# Antibody substitutions against a BMC domain-containing protein

The target is a BMC domain-containing protein from Chloroflexota: MKGEQIMARTVGIIESRSLVDLMEATDRASKSADVRFVRYERIGEGRVATVMEGDIANLQIALEAARNGHHENGISTRLLTNVDPGLLGVFGLPGGKPWRW

The starting antibody Fv, numbered sequentially along each chain, is: VH: DVQLQESGPSLVKPSQTLSLTCSVTGDSVTSRVWSWIRKFPGNRLEYMGYVSRSGNPYYNPSLKSRISITRDTSKNQYYLDLNSVTTEDTATYYCANGRLSYWGQGTLVTVSA VL: DIVLTQSPATLSVTPGNSVSLSCRASQSIETVLHWYQQKSHESPRLLIKFASELVSGIPSRFSGSGSGTDFTLSINSVETEDFGMYFCQQDYELPFTFGGGTKLEIK

The two are predicted to dock like this:
Amino acid sequence: MKGEQIMARTVGIIESRSLVDLMEATDRASKSADVRFVRYERIGEGRVATVMEGDIANLQIALEAARNGHHENGISTRLLTNVDPGLLGVFGLPGGKPWRW
Amino acid sequence: DVQLQESGPSLVKPSQTLSLTCSVTGDSVTSRVWSWIRKFPGNRLEYMGYVSRSGNPYYNPSLKSRISITRDTSKNQYYLDLNSVTTEDTATYYCANGRLSYWGQGTLVTVSA
Amino acid sequence: DIVLTQSPATLSVTPGNSVSLSCRASQSIETVLHWYQQKSHESPRLLIKFASELVSGIPSRFSGSGSGTDFTLSINSVETEDFGMYFCQQDYELPFTFGGGTKLEIK
């Protein structure tokens, strides 16, 4: 495998204070574009997040779909482009170096 | 404001299906996650499940083989079906939003021969 | 499933006095715990969300604290309309669960 080939990775993050809202937003995102669910992550202070990967165009569509909706706690999203291969392990993506959580 | 109203039979015989309707006003049934909760005699509350904005349900594993939650967007309603009921399913049933901040008034369903 | 254990089961109080109700989780749920009041023949009413955030419209004599596994609902200067059942609820993970409740009786 060319794991160290320079394949820029783009990561999408969906965050919420509500697990139910997050799971619903993640489902909407996954159905709207060709993106891959990586994992859910409790990120502290009662917040939970979804990590997704895909190309930039697909992630933008997915994250917009995630933000669409009537959510009491709101949904916030982030798009991380050109993720350094050394950081892929932090996001649980293949090809990255392991990192302690 | 959002209002929720449960409706359905108050008496169901053992082995039958308990079917309840929640009518939603002040919001669309597709705009939120909607839940069913029940309270048994003795004040024990149980989260039964939800239907998501995209129509996907979640069911408490304790009820997974017997429960169905569905919705009808044209009527702005969502539904609970609980199959093969026993007297242990006697409870007050509530509809609520996913965050459990808006609740219906509740409807007592008694399962008795 | 996450078990929420409320204590005491019943609490008798003279109006004007203050009380604290306990909720203990079987594992850490961070601050993802909510408090409800339910009076006879009424539906539950959300009082406190996320352990300590007072819901709009709820009297300021209600407050919440705690994180992890130990949570407290406090009512300063209990009023006669405060009697009823109090439940804690977690939505940290599915299935969501409720505590067994504390009955607050006004003496």

All structures and outcomes here come from a structure prediction model, not experiments, and real binding may differ.

## Round 1

Heavy-chain Asn56 to Asp changes a CDR-H2 hydrogen-bond partner of target Asp27. Light-chain Val32 to Ile enlarges a CDR-L1 residue resting on target Gly46.

The variant outperforms the start in silico and becomes the parent sequence. Ile32 still covers Gly46, while Asp56 has no steady contact. Heavy-chain Val33, Tyr50 and Arg53 gain contacts along the target's helix, but heavy-chain Arg32 and Arg53 lose salt bridges and Ser54 loses a hydrogen bond. This mixed exchange does not clearly explain the gain.

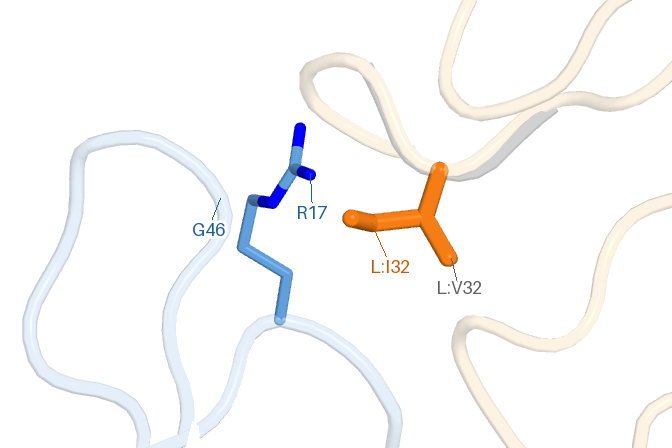
Light-chain Val32 to Ile beside target Arg17 and Gly46, with the old side chain gray, the new one orange and the target blue. In every panel, a dashed line is a polar contact in that particular model; the description keeps to bonds found in a majority of the models.

## Round 2

Heavy-chain Ser52 to Asp alters a CDR-H2 position with no steady contact. Light-chain Tyr92 to Phe trims a CDR-L3 residue that packs against target Arg42 and hydrogen-bonds to it through the backbone.

Predicted affinity is higher, and both substitutions join the parent sequence. Phe92 keeps both interactions, so the hydroxyl appears dispensable. Asp52 makes no lasting contact, but heavy-chain Ser54 regains its bond to target Asp27 and heavy-chain Arg32 settles against target His70. Either substitution could be responsible.

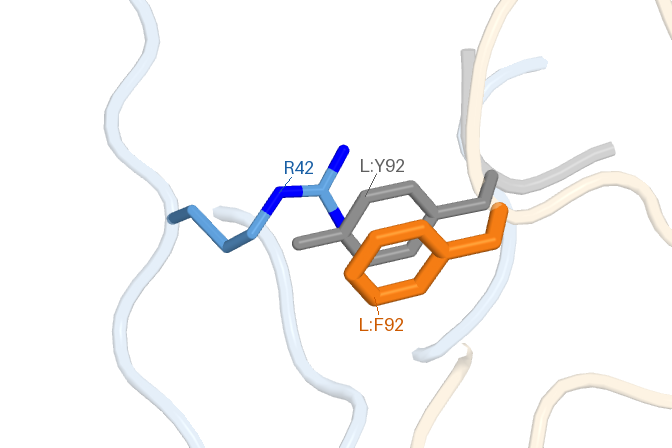
Light-chain Tyr92 to Phe beside target Arg42.

## Round 3

Light-chain Phe50 to Glu replaces a CDR-L2 ring lying against target Arg17. It comes with light-chain Asp91 to His, which changes a residue grazing target Ser18 and Leu19.

Predicted binding is much weaker. The antibody docks differently, with Glu50 against target Ile56 and near the like-charged Asp55, and His91 on target Ala57. An acid might seem a natural partner for Arg17, but the ring's broad surface may matter more.

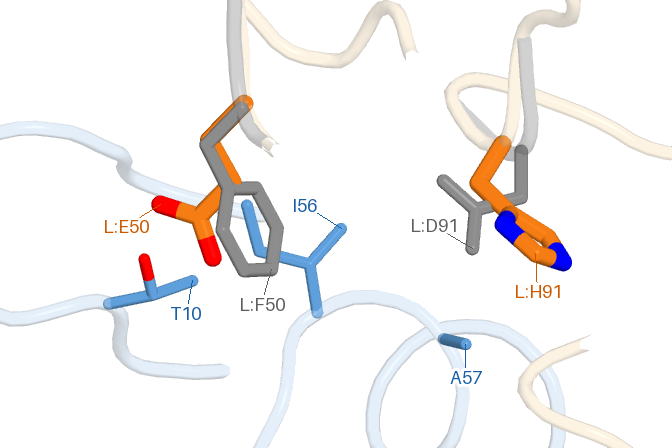
Light-chain Phe50 to Glu and Asp91 to His, overlaid near target Thr10, Ile56 and Ala57.

## Round 4

The substitutions are heavy-chain Arg32 to Val and Arg53 to Phe. In CDR-H1, Arg32 packs against and hydrogen-bonds to target His70. Arg53 lies across target Glu24, Asp27 and Arg28, forming a salt bridge with Asp27 despite the nearby positive charges of Arg28 and Lys31.

This pair underperforms badly in silico, and the model cannot place the antibody reliably. Neither hydrophobic replacement can supply arginine's polar bonds, which is a plausible cause.

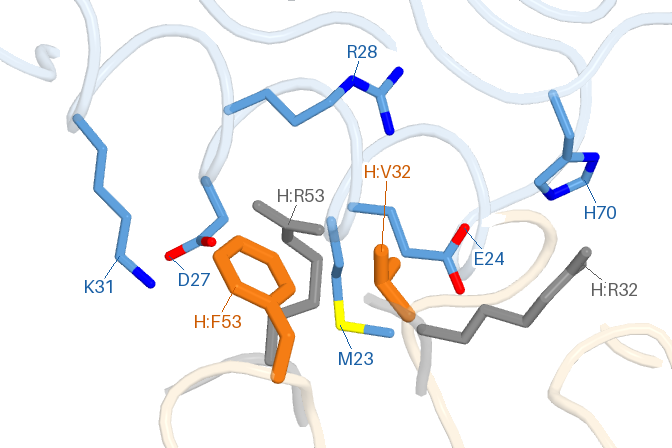
Heavy-chain Arg53 to Phe and Arg32 to Val, overlaid near target Glu24, Asp27, Arg28 and His70.

## Round 5

Heavy-chain Tyr50 to Met swaps a CDR-H2 residue resting on target Met23. Light-chain Glu93 to Leu changes one that only brushes target Leu19 and Arg42.

Predicted affinity is essentially unchanged, so the parent sequence stays. Met50 still meets Met23, suggesting that a flexible hydrophobic side chain can serve here, and Leu93 remains peripheral. Heavy-chain Tyr58 picks up target Met23 and Trp101, and light-chain Phe96 picks up Leu19, while heavy-chain Arg99 leaves target Val20.

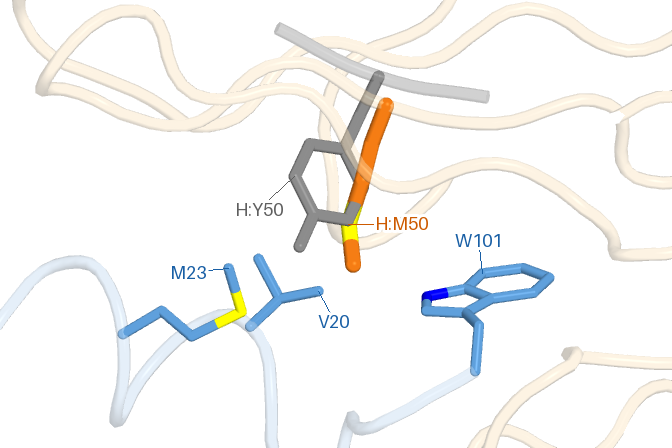
Heavy-chain Tyr50 to Met near target Val20, Met23 and Trp101.

## Round 6

Heavy-chain Gly98 to Asp adds a side chain where CDR-H3 skims target Val20. Light-chain Phe96 to Asp replaces a CDR-L3 ring packed against that same valine.

The variant falls far below the parent sequence in silico, with no dependable pose. Burying two acids beside a hydrophobic residue is probably costly.

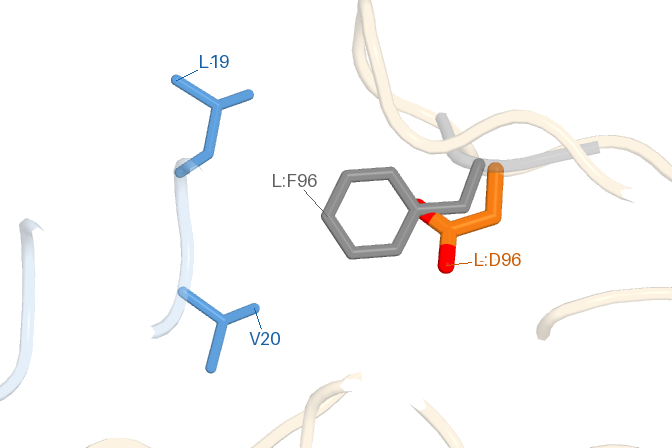
Light-chain Phe96 to Asp, overlaid near target Leu19 and Val20.

## Round 7

Heavy-chain Gly98 to Leu puts a hydrophobic group at the edge of target Val20. Light-chain Glu30 to Phe replaces a CDR-L1 residue that rests on target Gly46 and hydrogen-bonds to its backbone.

Predicted affinity is much lower, and the pose shifts. Leu98 reaches target Val20 and Met23, while Phe30 covers Glu45 and Gly46 without the hydrogen bond. Despite other new light-chain contacts, heavy-chain Arg32 loses target His70, and heavy-chain Val33 loses Val20 and its bond to Glu24. The added bulk may displace CDR-H1.

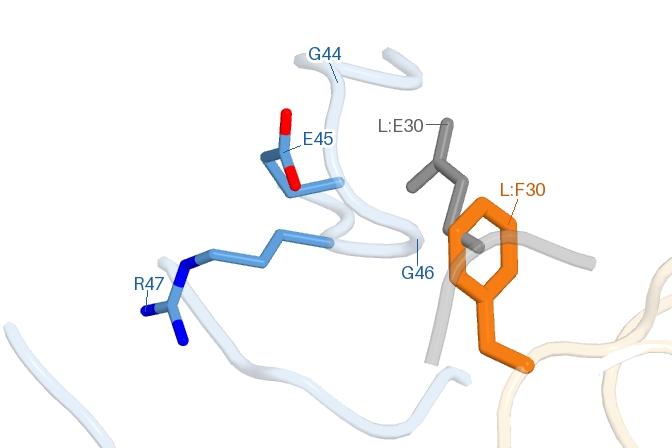
Light-chain Glu30 to Phe beside target Gly44, Glu45, Gly46 and Arg47.

## Round 8

Light-chain Glu53 to Tyr changes the CDR-L2 salt-bridge partner of target Arg17. Light-chain Glu93 to Asp shortens the acid lightly touching target Leu19 and Arg42.

Predicted binding is weaker. Tyr53 hardly reaches Arg17, though Asp93 gains a salt bridge to Arg42 and light-chain Thr31 hydrogen-bonds to Arg17. The lost charge pair may be worth more than these additions.

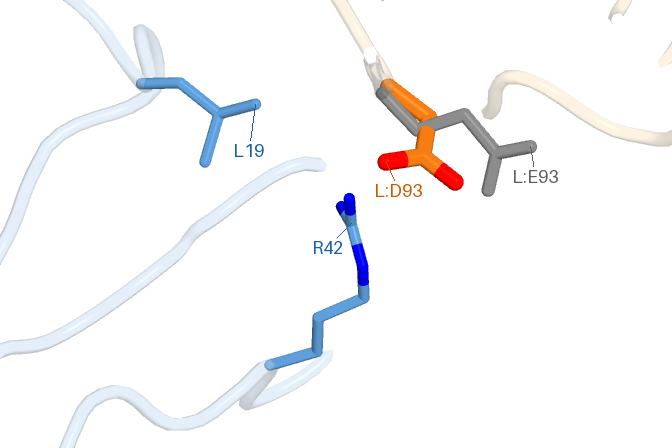
Light-chain Glu93 to Asp near target Leu19 and Arg42.

## Round 9

Heavy-chain Gly98 to Lys, beside target Val20, accompanies light-chain Glu53 to Lys, at the salt bridge with target Arg17.

In silico, the variant underperforms by a wide margin and has no trustworthy placement. Lys53 would likely repel Arg17, and Lys98 may not fit in the glycine's space.

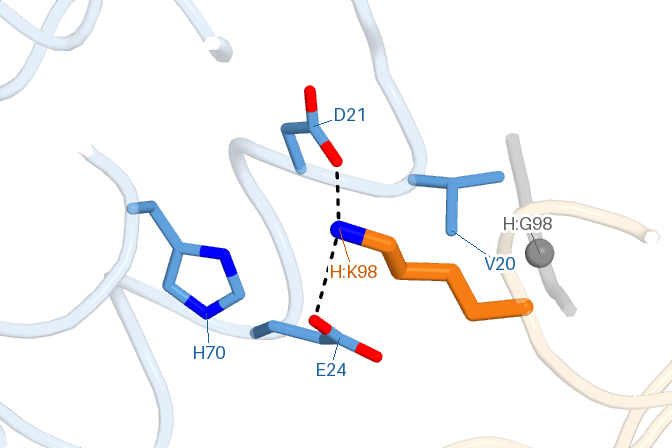
Heavy-chain Gly98 to Lys near target Val20, Asp21, Glu24 and His70.

## Round 10

Heavy-chain Gly98 to Ala adds a methyl group near target Val20. Light-chain Glu53 to Asp shortens the acid paired with target Arg17.

Predicted affinity drops sharply. Yet Ala98 packs against Val20, Asp53 keeps the salt bridge, and heavy-chain Arg53 is no longer close to the like-charged target Arg28. The contacts do not explain the loss. CDR-H3 may need a backbone shape that glycine allows, although an effect of the shorter acid cannot be excluded.

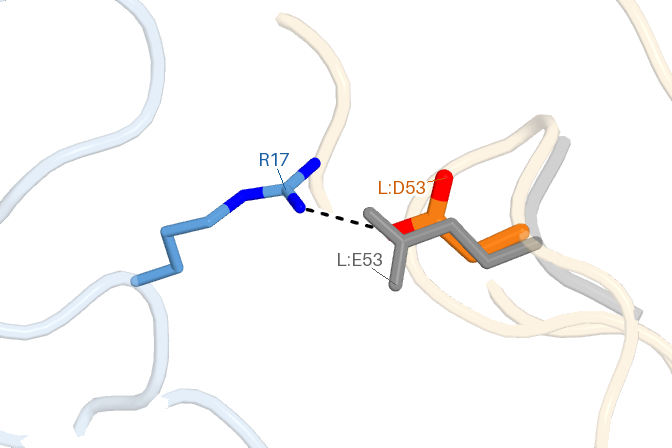
Light-chain Glu53 to Asp beside target Arg17.

## Round 11

Heavy-chain Arg53 to Lys changes the base bridging to target Asp27. Light-chain Glu30 to Asp shortens the acid bonded to the backbone of target Gly46.

The variant performs about as well in silico as the parent sequence, which is retained. Lys53 preserves the salt bridge and the packing against target Glu24 and Asp27. Asp30 keeps the hydrogen bond and also touches target Glu45. Both positions seem to tolerate a new length when the chemistry is conserved.

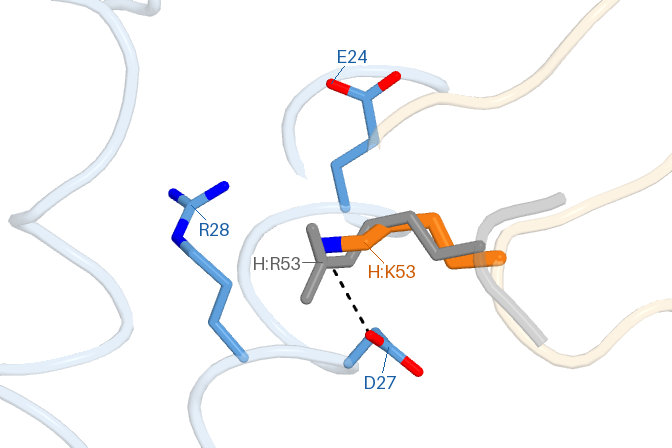
Heavy-chain Arg53 to Lys near target Glu24, Asp27 and Arg28.

## Round 12

Heavy-chain Arg53 to Tyr and Gly98 to Trp introduce rings at the salt bridge with target Asp27 and the glancing contact with target Val20.

Predicted binding is far weaker, and no convincing complex emerges. Tyrosine cannot form the salt bridge, and tryptophan probably crowds or distorts CDR-H3.

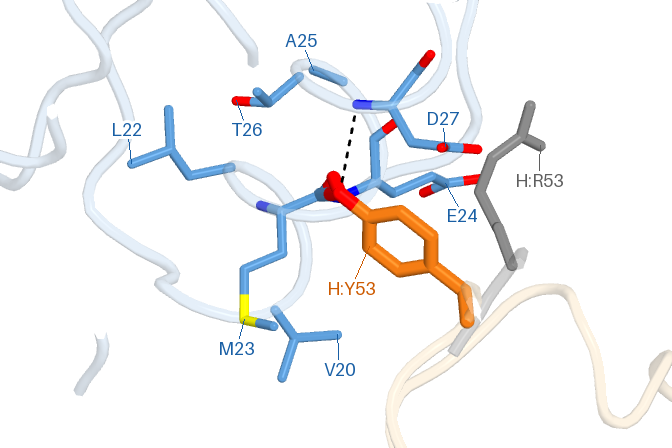
Heavy-chain Arg53 to Tyr near target Met23, Glu24 and Asp27.

## Round 13

Heavy-chain Arg99 to Ala truncates a CDR-H3 residue that lies across target Ser18, Val20 and Asp21, forming a salt bridge with Asp21. Light-chain Phe50 to Ile replaces the ring on target Arg17.

The result is much lower predicted affinity and a different pose. Ala99 now meets target Asp55, and Ile50 meets target Ile56 and Thr81. Removing two neighboring anchors probably leaves too little to hold the original site.

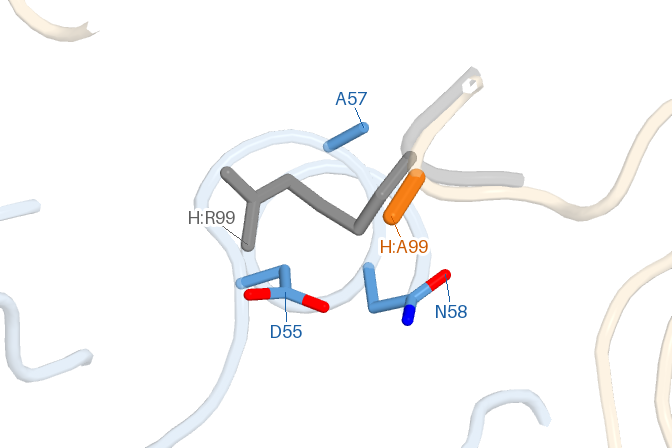
Heavy-chain Arg99 to Ala, overlaid near target Asp55, Ala57 and Asn58.

## Round 14

Heavy-chain Arg53 to Tyr and Arg99 to His replace the salt-bridge partners of target Asp27 and Asp21, respectively.

The pair greatly underperforms in silico. Tyr53 packs along target Met23, Glu24 and Asp27, His99 hydrogen-bonds to target Ser18 and Asp21, and light-chain Lys49 gains a bond to target Asn73. Both salt bridges are gone, however, suggesting that neutral contacts substitute poorly for positive charge on this acidic stretch.

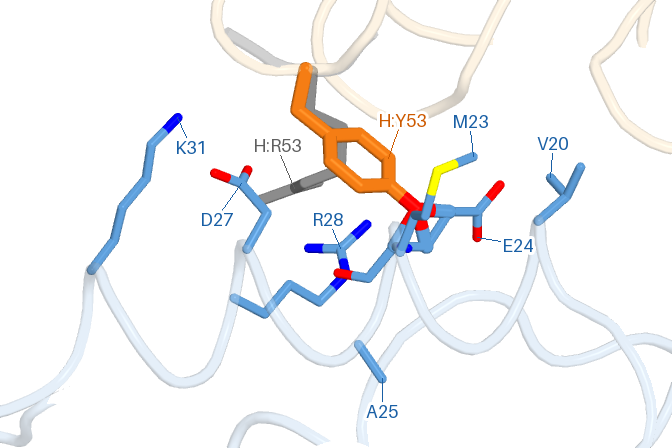
Heavy-chain Arg53 to Tyr beside target Met23, Glu24, Asp27 and Arg28.

## Round 15

Light-chain Glu53 to Gln neutralizes the partner of target Arg17. Light-chain Phe96 to Tyr adds a hydroxyl to the ring on target Val20.

Predicted binding weakens greatly, and the pose becomes uncertain. Glutamine gives up the charge pair, and the hydroxyl may be ill-suited to a hydrophobic contact, but their effects cannot be separated.

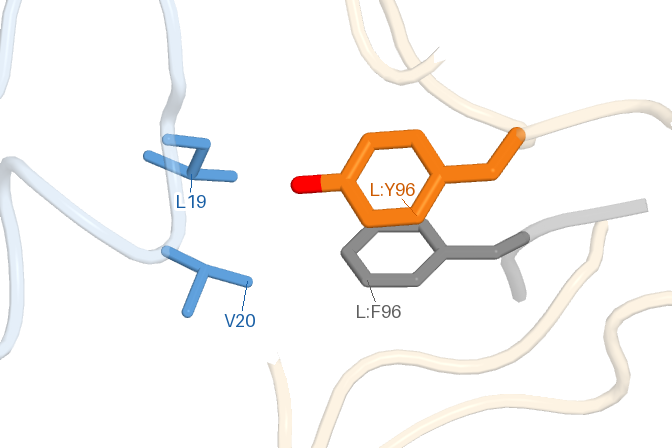
Light-chain Phe96 to Tyr near target Leu19 and Val20.

## What the predictions favor

The best design comes from round 2 and carries heavy-chain Ser52 to Asp and Asn56 to Asp, plus light-chain Val32 to Ile and Tyr92 to Phe. It far outperforms the start in silico, with a confidently modelled interface.

Its sequence is: VH: DVQLQESGPSLVKPSQTLSLTCSVTGDSVTSRVWSWIRKFPGNRLEYMGYVDRSGDPYYNPSLKSRISITRDTSKNQYYLDLNSVTTEDTATYYCANGRLSYWGQGTLVTVSA VL: DIVLTQSPATLSVTPGNSVSLSCRASQSIETILHWYQQKSHESPRLLIKFASELVSGIPSRFSGSGSGTDFTLSINSVETEDFGMYFCQQDFELPFTFGGGTKLEIK

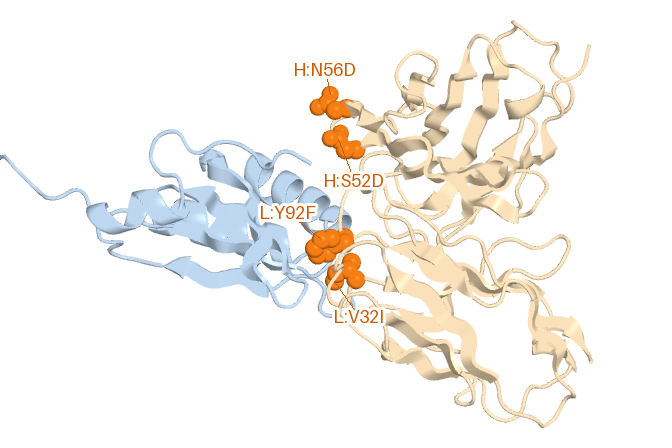
The final complex, with the target pale blue, the antibody pale orange and side chains that differ from the start shown as orange spheres.

Because the substitutions come in pairs, preferences at single positions are inferences. The predictions favor complementary charges: heavy-chain Arg99 against target Asp21, Arg or Lys at heavy-chain 53 against Asp27, and light-chain Glu53 against Arg17. Polar support comes from heavy-chain Arg32 at target His70, heavy-chain Ser54 at Asp27, light-chain Lys49 at Glu72, and Glu or Asp at light-chain 30 on the Gly46 backbone.

Hydrophobic side chains suit the remaining contacts. Light-chain Phe96 and heavy-chain Val33 cover target Val20, and Tyr or Met at heavy-chain 50 meets Met23. Light-chain Phe50, Ile32 and Phe92 lie against target Arg17, Gly46 and Arg42, respectively.

The predictions argue against trading salt bridges for neutral rings, making light-chain Phe96 more polar, or replacing light-chain Phe50. They also favor keeping heavy-chain Gly98, since every variant with a side chain there, even alanine, has far lower predicted affinity.